Fitting a helical minibinder to adenylate kinase

A protein surface crowded with charges poses a difficult chemical problem. Its side chains are already well solvated, so a binder must replace the water it displaces with suitable partners while making use of whatever nonpolar surface is available. The target here is an adenylate kinase from Chloroflexota, and the site mixes arginines, lysines and carboxylates with hydrophobic side chains and exposed backbone.

The target sequence is: MVDHIYLFMGIQGSGKGTQAERLSKALSIPHISTGDIFREVINQNSPLGEELRAILNRGDLVPDELTSRMVRERLSRPDAAKGFILDGYPRTQGQVEHLDQMLAEMGRSIRAVFFFDLPEEETVARLEPRRVCTKDSSHIYHLVNKPPKQDMVCDIDGAPLKQRDDDKPEAIRKRVAEYKRETLPLLDHYRQKDLVRRIDAMQSIDAVTEEVLKIANA

The starting minibinder has 88 residues: EDEDEDEDEDEDEDLSLDERFRRLRRRFLKFRKHFIERSIEYQENYASPEDQTEEDLAYVRAYKRLRRRYKRLRKRYLKRKKEYEESQ

In silico complex, binder last:
């Protein structure tokens, strides 16, 4: 019986999330992202939900200990018994250590770490086209993948669109540099265990999917 | 636009306390919804507080200011409602 535990690592824009969803469906295992865990927990009438709400309301980063507690709870659910895909966790050395301990205590082990490798300039090209409504920032467009009907005009309320400061190329490059400095070295931990499978994210979505499925089914 | 941002909307009203509270609550809850989602996005995309832009920091400050105003008005509203109910 194969325990399908995968980590998906890659910068925003690498296609990581799309591939996680496809593998999740192909293997009937949950795609578990820290963002989705936070969205679920933030709405709970529970001590954990209260703790998370307090941190996010201050604009703080969620501590590794709290994130790892939420991940552990999520991995303990019945739907994760045959495997799961972790997306966005671990992102820090502390979280790497927490995951190792957590899986060892469960008697489980990682089958592969998929690293979706995307050059900086392609990251910029994929992220820079995002535009948001100046009246309601929940109205989001992408000039390539979800363009507005009229150039730089919100389809919903007619207000002008703008580019967020964090979507400008300089901010994206800073985020890539931070990712390379802080998150990418975590791969070394998994490389020492021969778990890392590098995926060229410049390939088409379908070509990446074929490669991921080939590795997962090997 | 500097100092008055923090206090003046609570002060100048032809509006009842009930209507001022209802308006401020709607504004706060809408802002909080977007603030929380942006905070979650930040957790997904950044590992360090050093990577917050000036826009991010201004957004946090604006949220904290609105939240403080909301909590203050809510306290006044609830106190008045309790006093009214005890007088019935």
């Amino acid at each position: 019986m194969v325990d399908h535990i995968y980590l998906f690592m890659g910068i925003q824009g690498s296609g990581k999330g799309t591939q996680a969803e496809r593998l999740s469906k192909a293997l009937s295992i949950p795609h578990i992202s820290t963002g989705d865990i936070f969205r679920e927990v933030i709405n709970q009438n529970s001590p954990l939900g209260e703790e998370l709400r307090a941190i996010l309301n201050r604009g703080d980063l969620v501590p590794d200990e709290l994130t790892s507690r939420m991940v552990r709870e999520r991995l303990s659910r019945p739907d994760a018994a045959k495997g799961f895909i972790l997306d966005g966790y671990p992102r820090t050395q502390g979280q790497v250590e927490h995951l190792d301990q957590m899986l060892a205590e469960m008697g489980r082990s990682i089958r592969a770490v998929f690293f979706f490798d995307l050059p900086e300039e392609e990251t910029v090209a994929r992220l820079e086209p995002r535009r948001v409504c100046t009246k309601d920032s929940s109205h989001i467009y992408h000039l390539v993948n979800k363009p507005p009907k009229q150039d730089m005009v919100c389809d919903i309320d007619g207000a002008p669109l703008k580019q967020r400061d964090d979507d400008k190329p300089e901010a994206i490059r800073k985020r890539v540099a931070e990712y390379k400095r802080e998150t990418l070295p975590l791969l070394d931990h998994y490389r020492q265990k021969d778990l890392v499978r590098r995926i060229d994210a410049m390939q088409s979505i379908d070509a990446v999917t074929e490669e991921v499925l080939k590795i997962a089914n090997a | 636009e500097d100092e008055d941002e923090d206090e003046d909307e609570d002060e100048d009203e032809d509006l009842s306390l009930d209507e001022r509270f209802r308006r401020l609550r709607r504004r706060f809850l809408k802002f909080r919804k977007h603030f929380i989602e942006r905070s979650i996005e930040y957790q997904e995309n950044y590992a360090s507080p050093e990577d917050q832009t000036e826009e991010d920091l201004a957004y946090v400050r604006a949220y904290k200011r609105l939240r403080r105003r909301y909590k203050r008005l809510r306290k006044r509203y609830l106190k008045r409602k309790k006093e009214y109910e005890e007088s019935q």

All structures here are computed rather than measured, and the effect of each change is inferred from how a model rates the predicted interface. Mutations always refer to the binder, and each candidate is made from, and compared with, the current lead.

At the start, the binder's first helix places Ile40 and Gln43 against target Phe38 and its neighbours, while Glu41 pairs with target Arg130 and Arg164. A loop passes target Glu178 and leads into the second helix.

Candidate 1 carries p.Phe35His, replacing a ring in the first helix that rests on target Asn57. Predicted binding is essentially unchanged, and the starting design remains the current lead. His35 forms a hydrogen bond to the backbone of target Leu56, which suggests a roughly even exchange of packing for a polar contact.

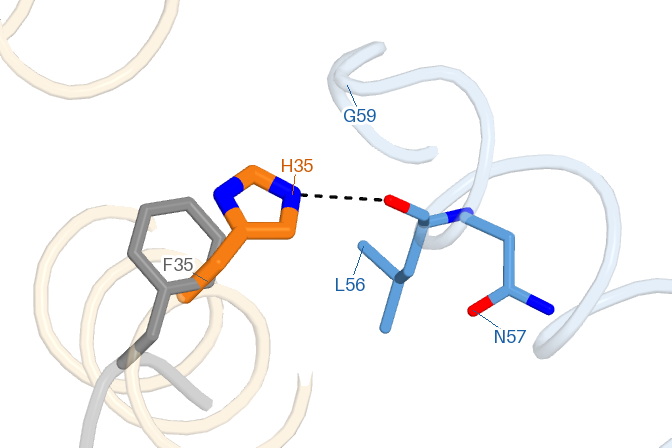
The p.Phe35His site beside target Leu56, Asn57 and Gly59, with the old side chain in gray, the new one in orange and target residues in blue. In every panel, a dashed line is a polar contact in that particular model; a bond that most other predictions lack is treated as absent in the text.

Candidate 2 is p.Glu37Ile + p.Ala47Phe + p.Tyr63Leu. Glu37 forms a salt bridge with target Arg39, the backbone of loop residue Ala47 hydrogen-bonds to target Glu178, and Tyr63 in the second helix hydrogen-bonds to target Asn57. The candidate is predicted to bind worse and is dropped. Its placement on the target is too uncertain to interpret. Losing polar partners or crowding the loop could be responsible, but these effects cannot be separated.

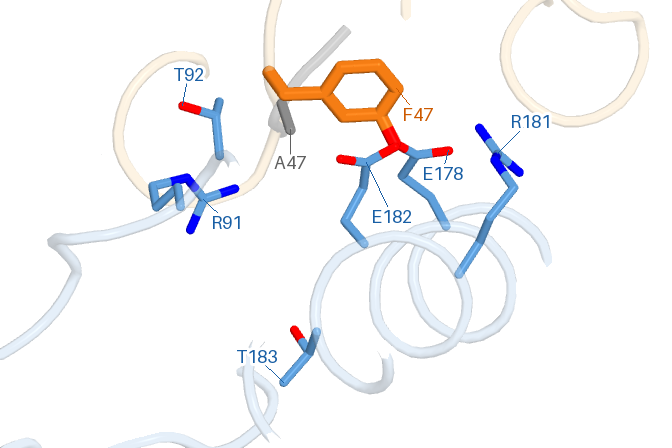
The p.Ala47Phe site among target Arg91, Thr92, Glu178 and Glu182.

Candidate 3, p.Phe35Ile + p.Ile40Tyr, alters the ring lying on target Asn57 and the isoleucine nestled against target Gly35, Phe38 and Arg39. The predicted effect is strongly negative, and the current lead stands. No reliable bound arrangement emerges. Tyrosine may be too long for the space that isoleucine fills, although the branched replacement at position 35 could also contribute.

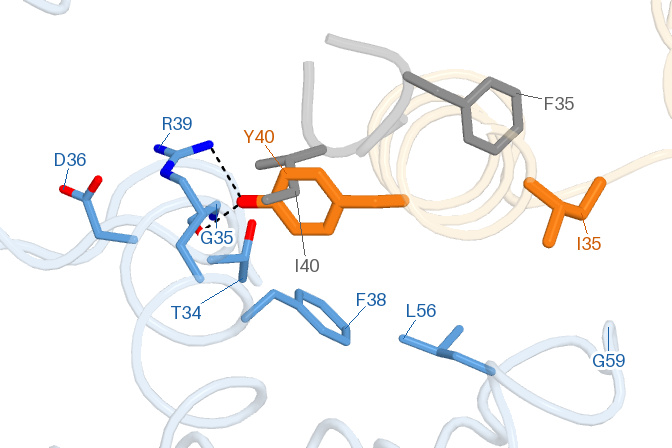
The mutations p.Phe35Ile + p.Ile40Tyr near target Gly35, Phe38, Arg39 and Leu56.

In candidate 4, p.Ser39Glu replaces a small residue of the first helix that only grazes target Leu56. This mutation is predicted to destabilize the complex and is discarded. The model cannot place the binder with confidence, but a long, charged side chain plausibly fits poorly so close to a leucine. A residue with little contact does not necessarily have room to grow.

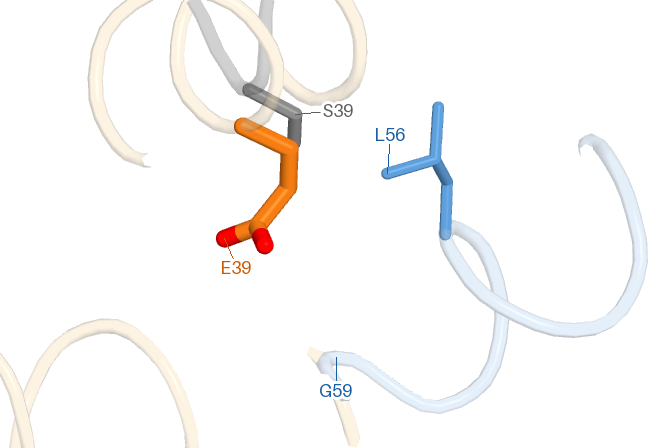
The p.Ser39Glu site with target Leu56 and Gly59.

Candidate 5 makes the conservative mutation p.Asp56Glu in the second helix, where the aspartate lies near the like charge of target Asp166. It is predicted to bind better and becomes the current lead. Glu56 has no persistent target contact, while binder Asp51 gains a salt bridge with target Arg181. The extra methylene may let the carboxylate turn away from repulsion, and glutamate also generally suits a helix better than aspartate.

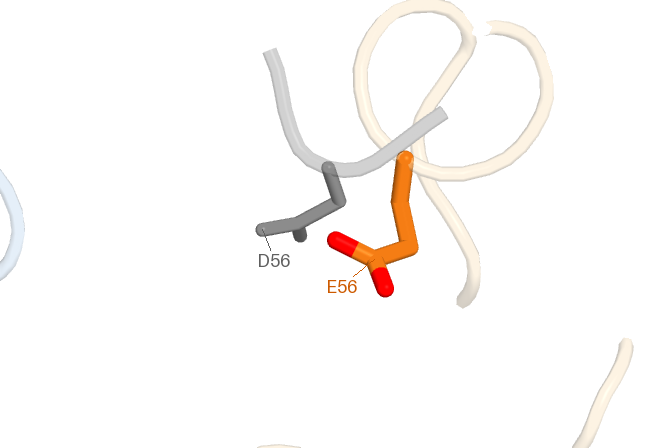
The p.Asp56Glu site, with no target residue near enough to be drawn.

Candidate 6 is p.Arg32Ile + p.Ser39Lys. In the first helix, Arg32 leans on target Asn57, and Ser39 brushes target Leu56 and Asp60. The pair is predicted to destabilize the complex severely and is not kept. There is no dependable structure to inspect. Since replacements of either charge at position 39 accompany a loss, size is a plausible problem, though removing Arg32 may add to it.

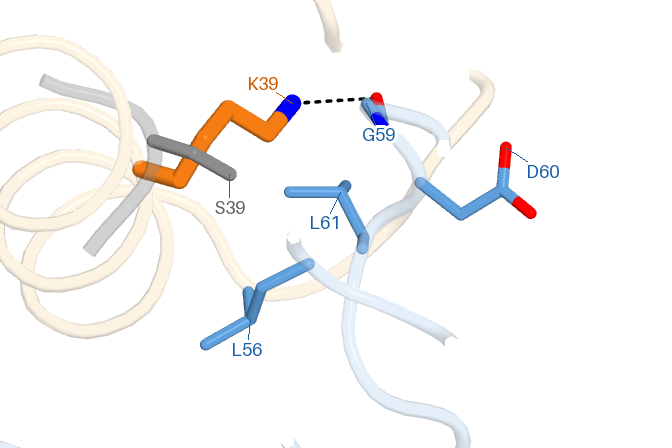
The p.Ser39Lys site beside target Leu56, Gly59, Asp60 and Leu61.

Candidate 7, p.Tyr46Glu + p.Pro49Tyr, changes a tyrosine at the end of the first helix, lying against target Arg175 and Glu178, and a loop proline touching target Leu61. The predicted effect is negative, so neither mutation is retained. Glu46 still contacts target Arg175, and Tyr49 still meets target Leu61. However, the new carboxylate sits near target Glu178, and this repulsion, perhaps with the loss of proline's rigidity, may account for the decline.

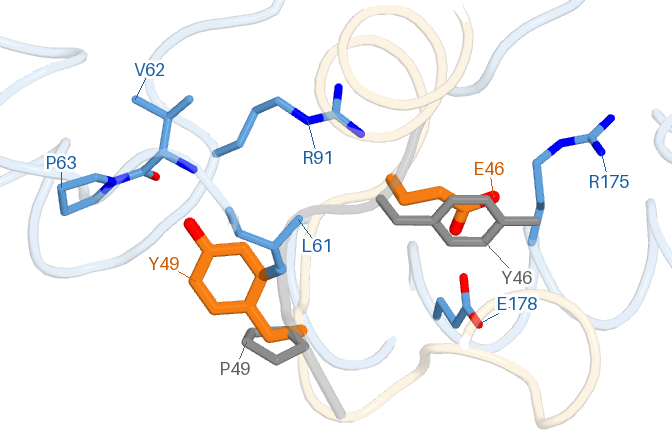
The mutations p.Tyr46Glu + p.Pro49Tyr with target Leu61, Arg175 and Glu178.

Candidate 8 combines p.Tyr42Lys + p.Glu44Lys + p.Arg67Trp. Tyr42 covers target Leu61, Glu44 touches target Gly35 and pairs with target Arg39, and Arg67 in the second helix contacts target Asn57 and Arg58. The predicted effect is about neutral, leaving the current lead in place. Lys42 keeps the leucine contact and hydrogen-bonds to the backbone of target Gly59. Lys44 retains only a backbone hydrogen bond to target Arg91, and Trp67 finds no lasting partner. Gains along the first helix, around target Leu56 and Asn57, may offset the losses.

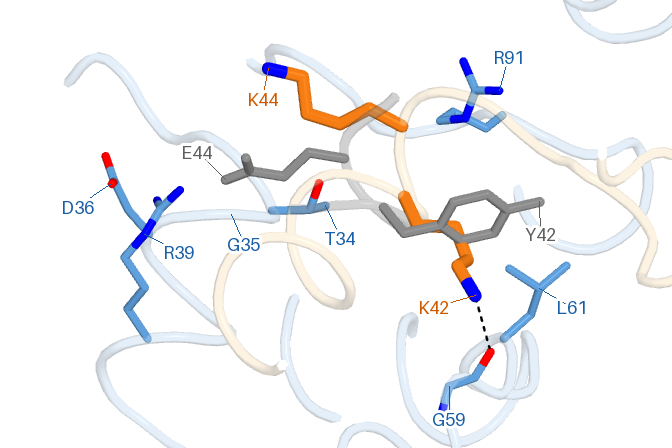
The mutations p.Tyr42Lys + p.Glu44Lys near target Arg39, Gly59, Leu61 and Arg91.

Candidate 9 alters the loop with p.Asp51Glu + p.Gln52Tyr. Asp51 pairs with target Arg181 but lies near the acidic target residues Glu178 and Glu182, while Gln52 scarcely reaches target Leu61. Together the mutations are predicted to stabilize the complex, and both enter the current lead. Glu51 still touches target Glu178 without the close approach of their charges, but loses the salt bridge and stays near target Glu182. Tyr52 only skims the leucine. Reduced repulsion in the loop may help, yet binder Glu56 again approaches target Asp166, so the contacts do not clearly explain the gain.

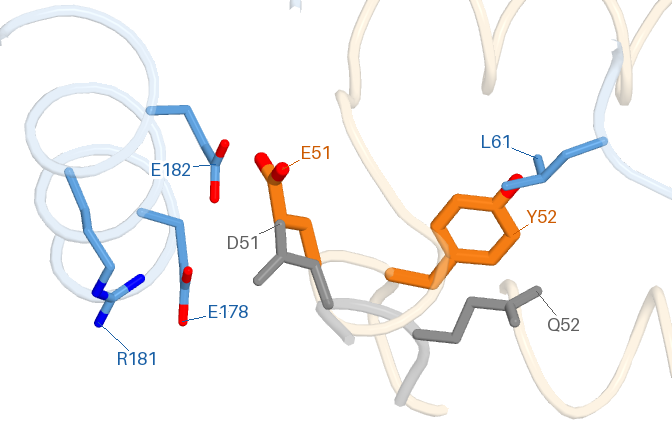
The mutations p.Asp51Glu + p.Gln52Tyr with target Leu61, Glu178, Arg181 and Glu182.

In candidate 10, p.Asn45Gly removes the side chain from a residue whose backbone hydrogen-bonds to target Arg91. This design is predicted to bind worse and is set aside. The hydrogen bond survives, so the cost more likely comes from glycine's flexibility, which can loosen the end of the first helix.

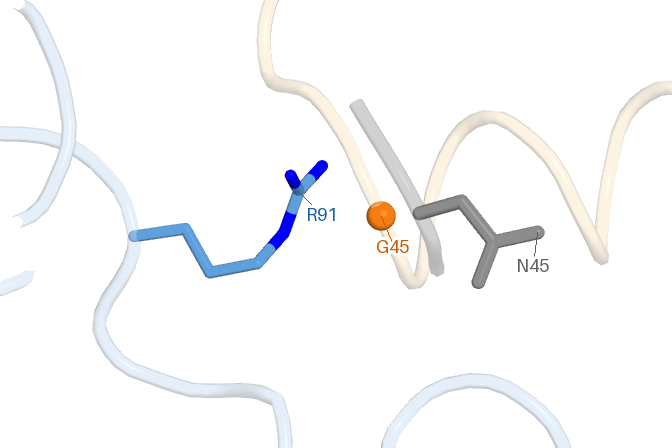
The p.Asn45Gly site beside target Arg91.

Candidate 11 is p.Ser48Tyr + p.Pro49Lys, both in the loop. Ser48 has no consistent target contact, and Pro49 rests on target Leu61. The predicted effect is negative, and the current lead is unchanged. The binder shifts, with Tyr48 against target Thr92 and Glu182 and Lys49 near target Lys174. That meeting of positive charges, along with packing lost from the first helix, may outweigh the new aromatic contact.

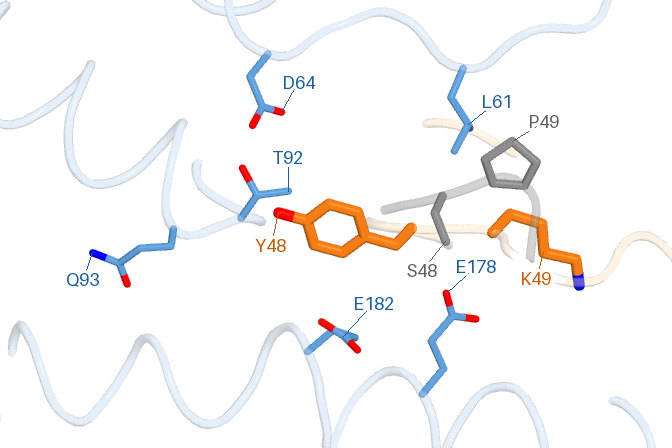
The mutations p.Ser48Tyr + p.Pro49Lys near target Leu61, Thr92 and Glu182.

Candidate 12, p.Ser48Tyr + p.Glu55Tyr, changes the same free serine and a glutamate of the second helix lying close to target Asp166. It too is predicted to bind worse and is dropped. Tyr48 touches target Thr92, while Tyr55 lies over target Asp165, Glu170 and Ala171 and hydrogen-bonds to that glutamate. These contacts look favorable and leave the loss unexplained.

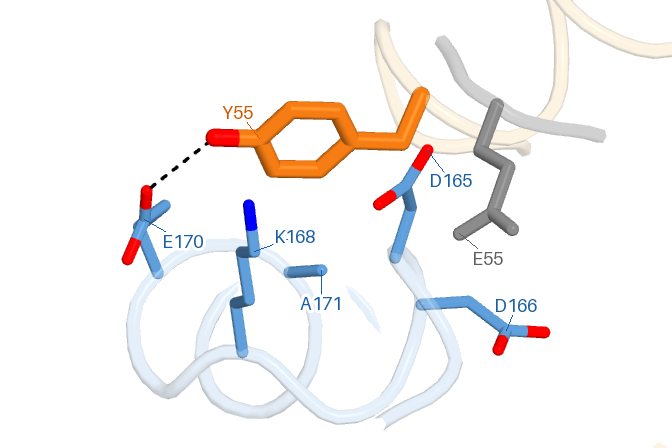
The p.Glu55Tyr site with target Asp165, Asp166, Glu170 and Ala171.

Candidate 13 joins p.Ser48Tyr + p.Pro49Lys + p.Glu55Tyr, replacing the free serine, the proline on target Leu61 and the glutamate near target Asp166. The combination is predicted to stabilize the complex and becomes the current lead. The binder settles into a shifted position, with Tyr48 against target Tyr179 and Glu182. Lys49 now also lies on target Glu182, and Tyr55 covers target Glu170, Ala171 and Lys174.

Comparison with the two preceding candidates shows that Lys49 and Tyr55 each help when the other two mutations are present. A reasonable inference is that the three support a shared arrangement, in which the binder's lysine meets an acid and the target's lysine meets an aromatic ring. Mutations that are unfavorable in pairs can thus be favorable together.

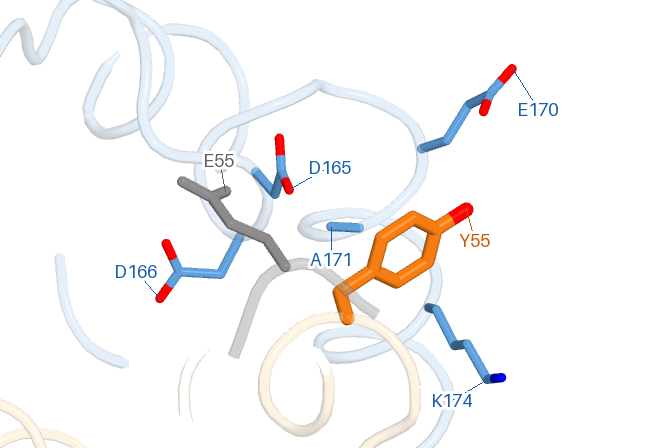
The p.Glu55Tyr site near target Glu170, Ala171 and Lys174, with the earlier binder superimposed on the candidate.

Candidate 14 is p.Arg32Ser + p.Tyr42Gln, shortening side chains of the first helix that lie on target Asn57 and Leu61, respectively. The pair is predicted to destabilize the complex and is not carried forward. Both replacements make only glancing contact, and binder Glu41 loses its links to target Gln12 and Arg130. Unlike the lysine tried earlier at position 42, glutamine may offer too little hydrocarbon to cover the leucine, though either mutation could cause the loss.

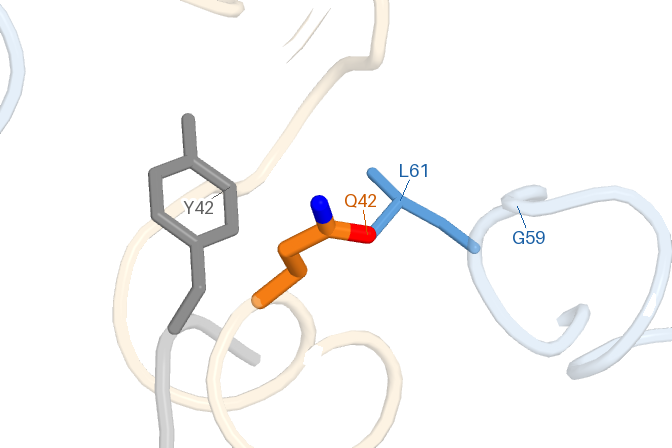
The p.Tyr42Gln site beside target Gly59 and Leu61.

Candidate 15 carries p.Tyr52Asn, at a loop tyrosine that sits against target Leu61 in the current lead. It is predicted to bind far worse, so the tyrosine stays. Asn52 makes no sustained contact, and binder Glu41 and Tyr46 lose interactions with target Gln12. The ring probably both shields the leucine and helps position the binder, which a short amide cannot do in this arrangement.

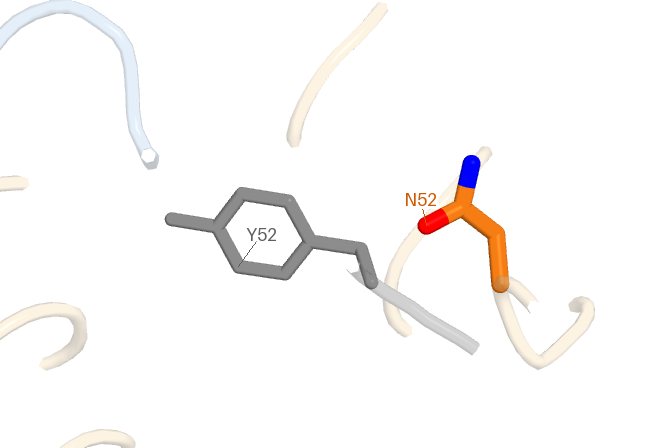
The p.Tyr52Asn site, with the earlier binder superimposed on the candidate and no target residue near enough to be drawn.

Candidate 16 is p.Ile36Ala + p.Ser39Tyr + p.Lys49Arg. Ile36 in the first helix meets target Ile42 and Leu56, Ser39 lightly touches the same leucine, and Lys49 lies on target Glu182. The predicted effect is strongly negative, and the candidate is discarded. No trustworthy complex is obtained. Lost hydrophobic packing and excess bulk at position 39 are both plausible causes, and a contribution from the arginine cannot be excluded.

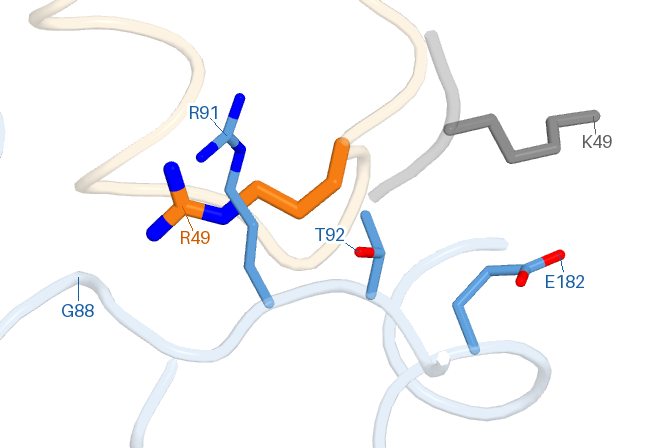
The p.Lys49Arg site near target Arg91, Thr92 and Glu182, with the candidate superimposed on the earlier design.

Candidate 17 is p.Glu41Leu + p.Asn45Leu + p.Tyr55His. Glu41 pairs with target Arg130 and Arg164 and hydrogen-bonds to target Gln12, which binder Asn45 also touches. Tyr55 covers target Glu170, Ala171 and Lys174. These mutations are predicted to destabilize the complex greatly, and the current lead stands. The binder's position is left unresolved. Leucine cannot replace a carboxylate between arginines, which offers a likely explanation, but none of the mutations is tested alone.

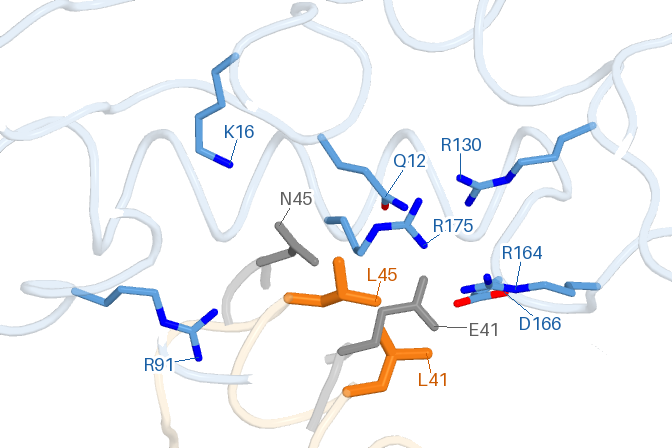
The mutations p.Glu41Leu + p.Asn45Leu among target Gln12, Arg91, Arg130 and Arg164.

The best design overall is candidate 13, which carries p.Ser48Tyr + p.Pro49Lys + p.Asp51Glu + p.Gln52Tyr + p.Glu55Tyr + p.Asp56Glu. It is predicted to bind far better than the starting design, and its interface is modelled with confidence.

Its sequence is: EDEDEDEDEDEDEDLSLDERFRRLRRRFLKFRKHFIERSIEYQENYAYKEEYTEYELAYVRAYKRLRRRYKRLRKRYLKRKKEYEESQ

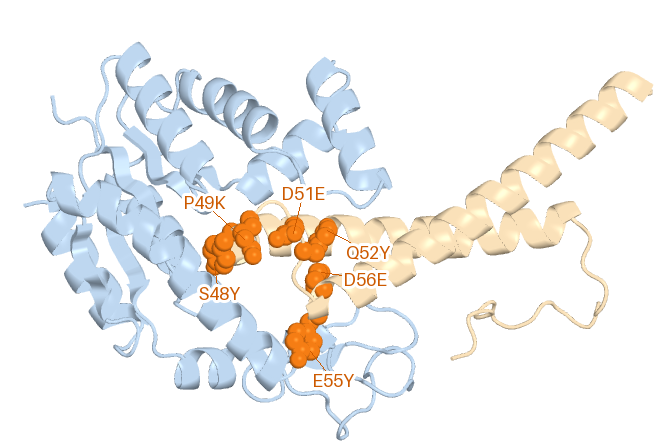
The whole final complex, with the target in pale blue, the binder in pale orange and side chains that differ from the start as orange spheres.

For this target, the predictions favor a first helix that combines nonpolar packing with matched charges. Binder Ile36, Ile40, Tyr42 and Gln43 cover the patch formed by target Phe38, Ile42, Leu56 and Leu61. Carboxylates at binder positions 37 and 41 meet target arginines, and binder Tyr46 lies against target Gln12 and Arg175. Beyond that helix, the predictions favor tyrosine over asparagine at position 52, glutamate over aspartate at position 56, and Tyr48, Lys49 and Tyr55 as a set.

Single mutations argue against glutamate at binder position 39 and glycine at position 45. Combined mutations suggest, less firmly, keeping position 39 small and avoiding a bulky ring at 40, a nonpolar residue at 37 or 41, and an acid at 46 beside target Glu178.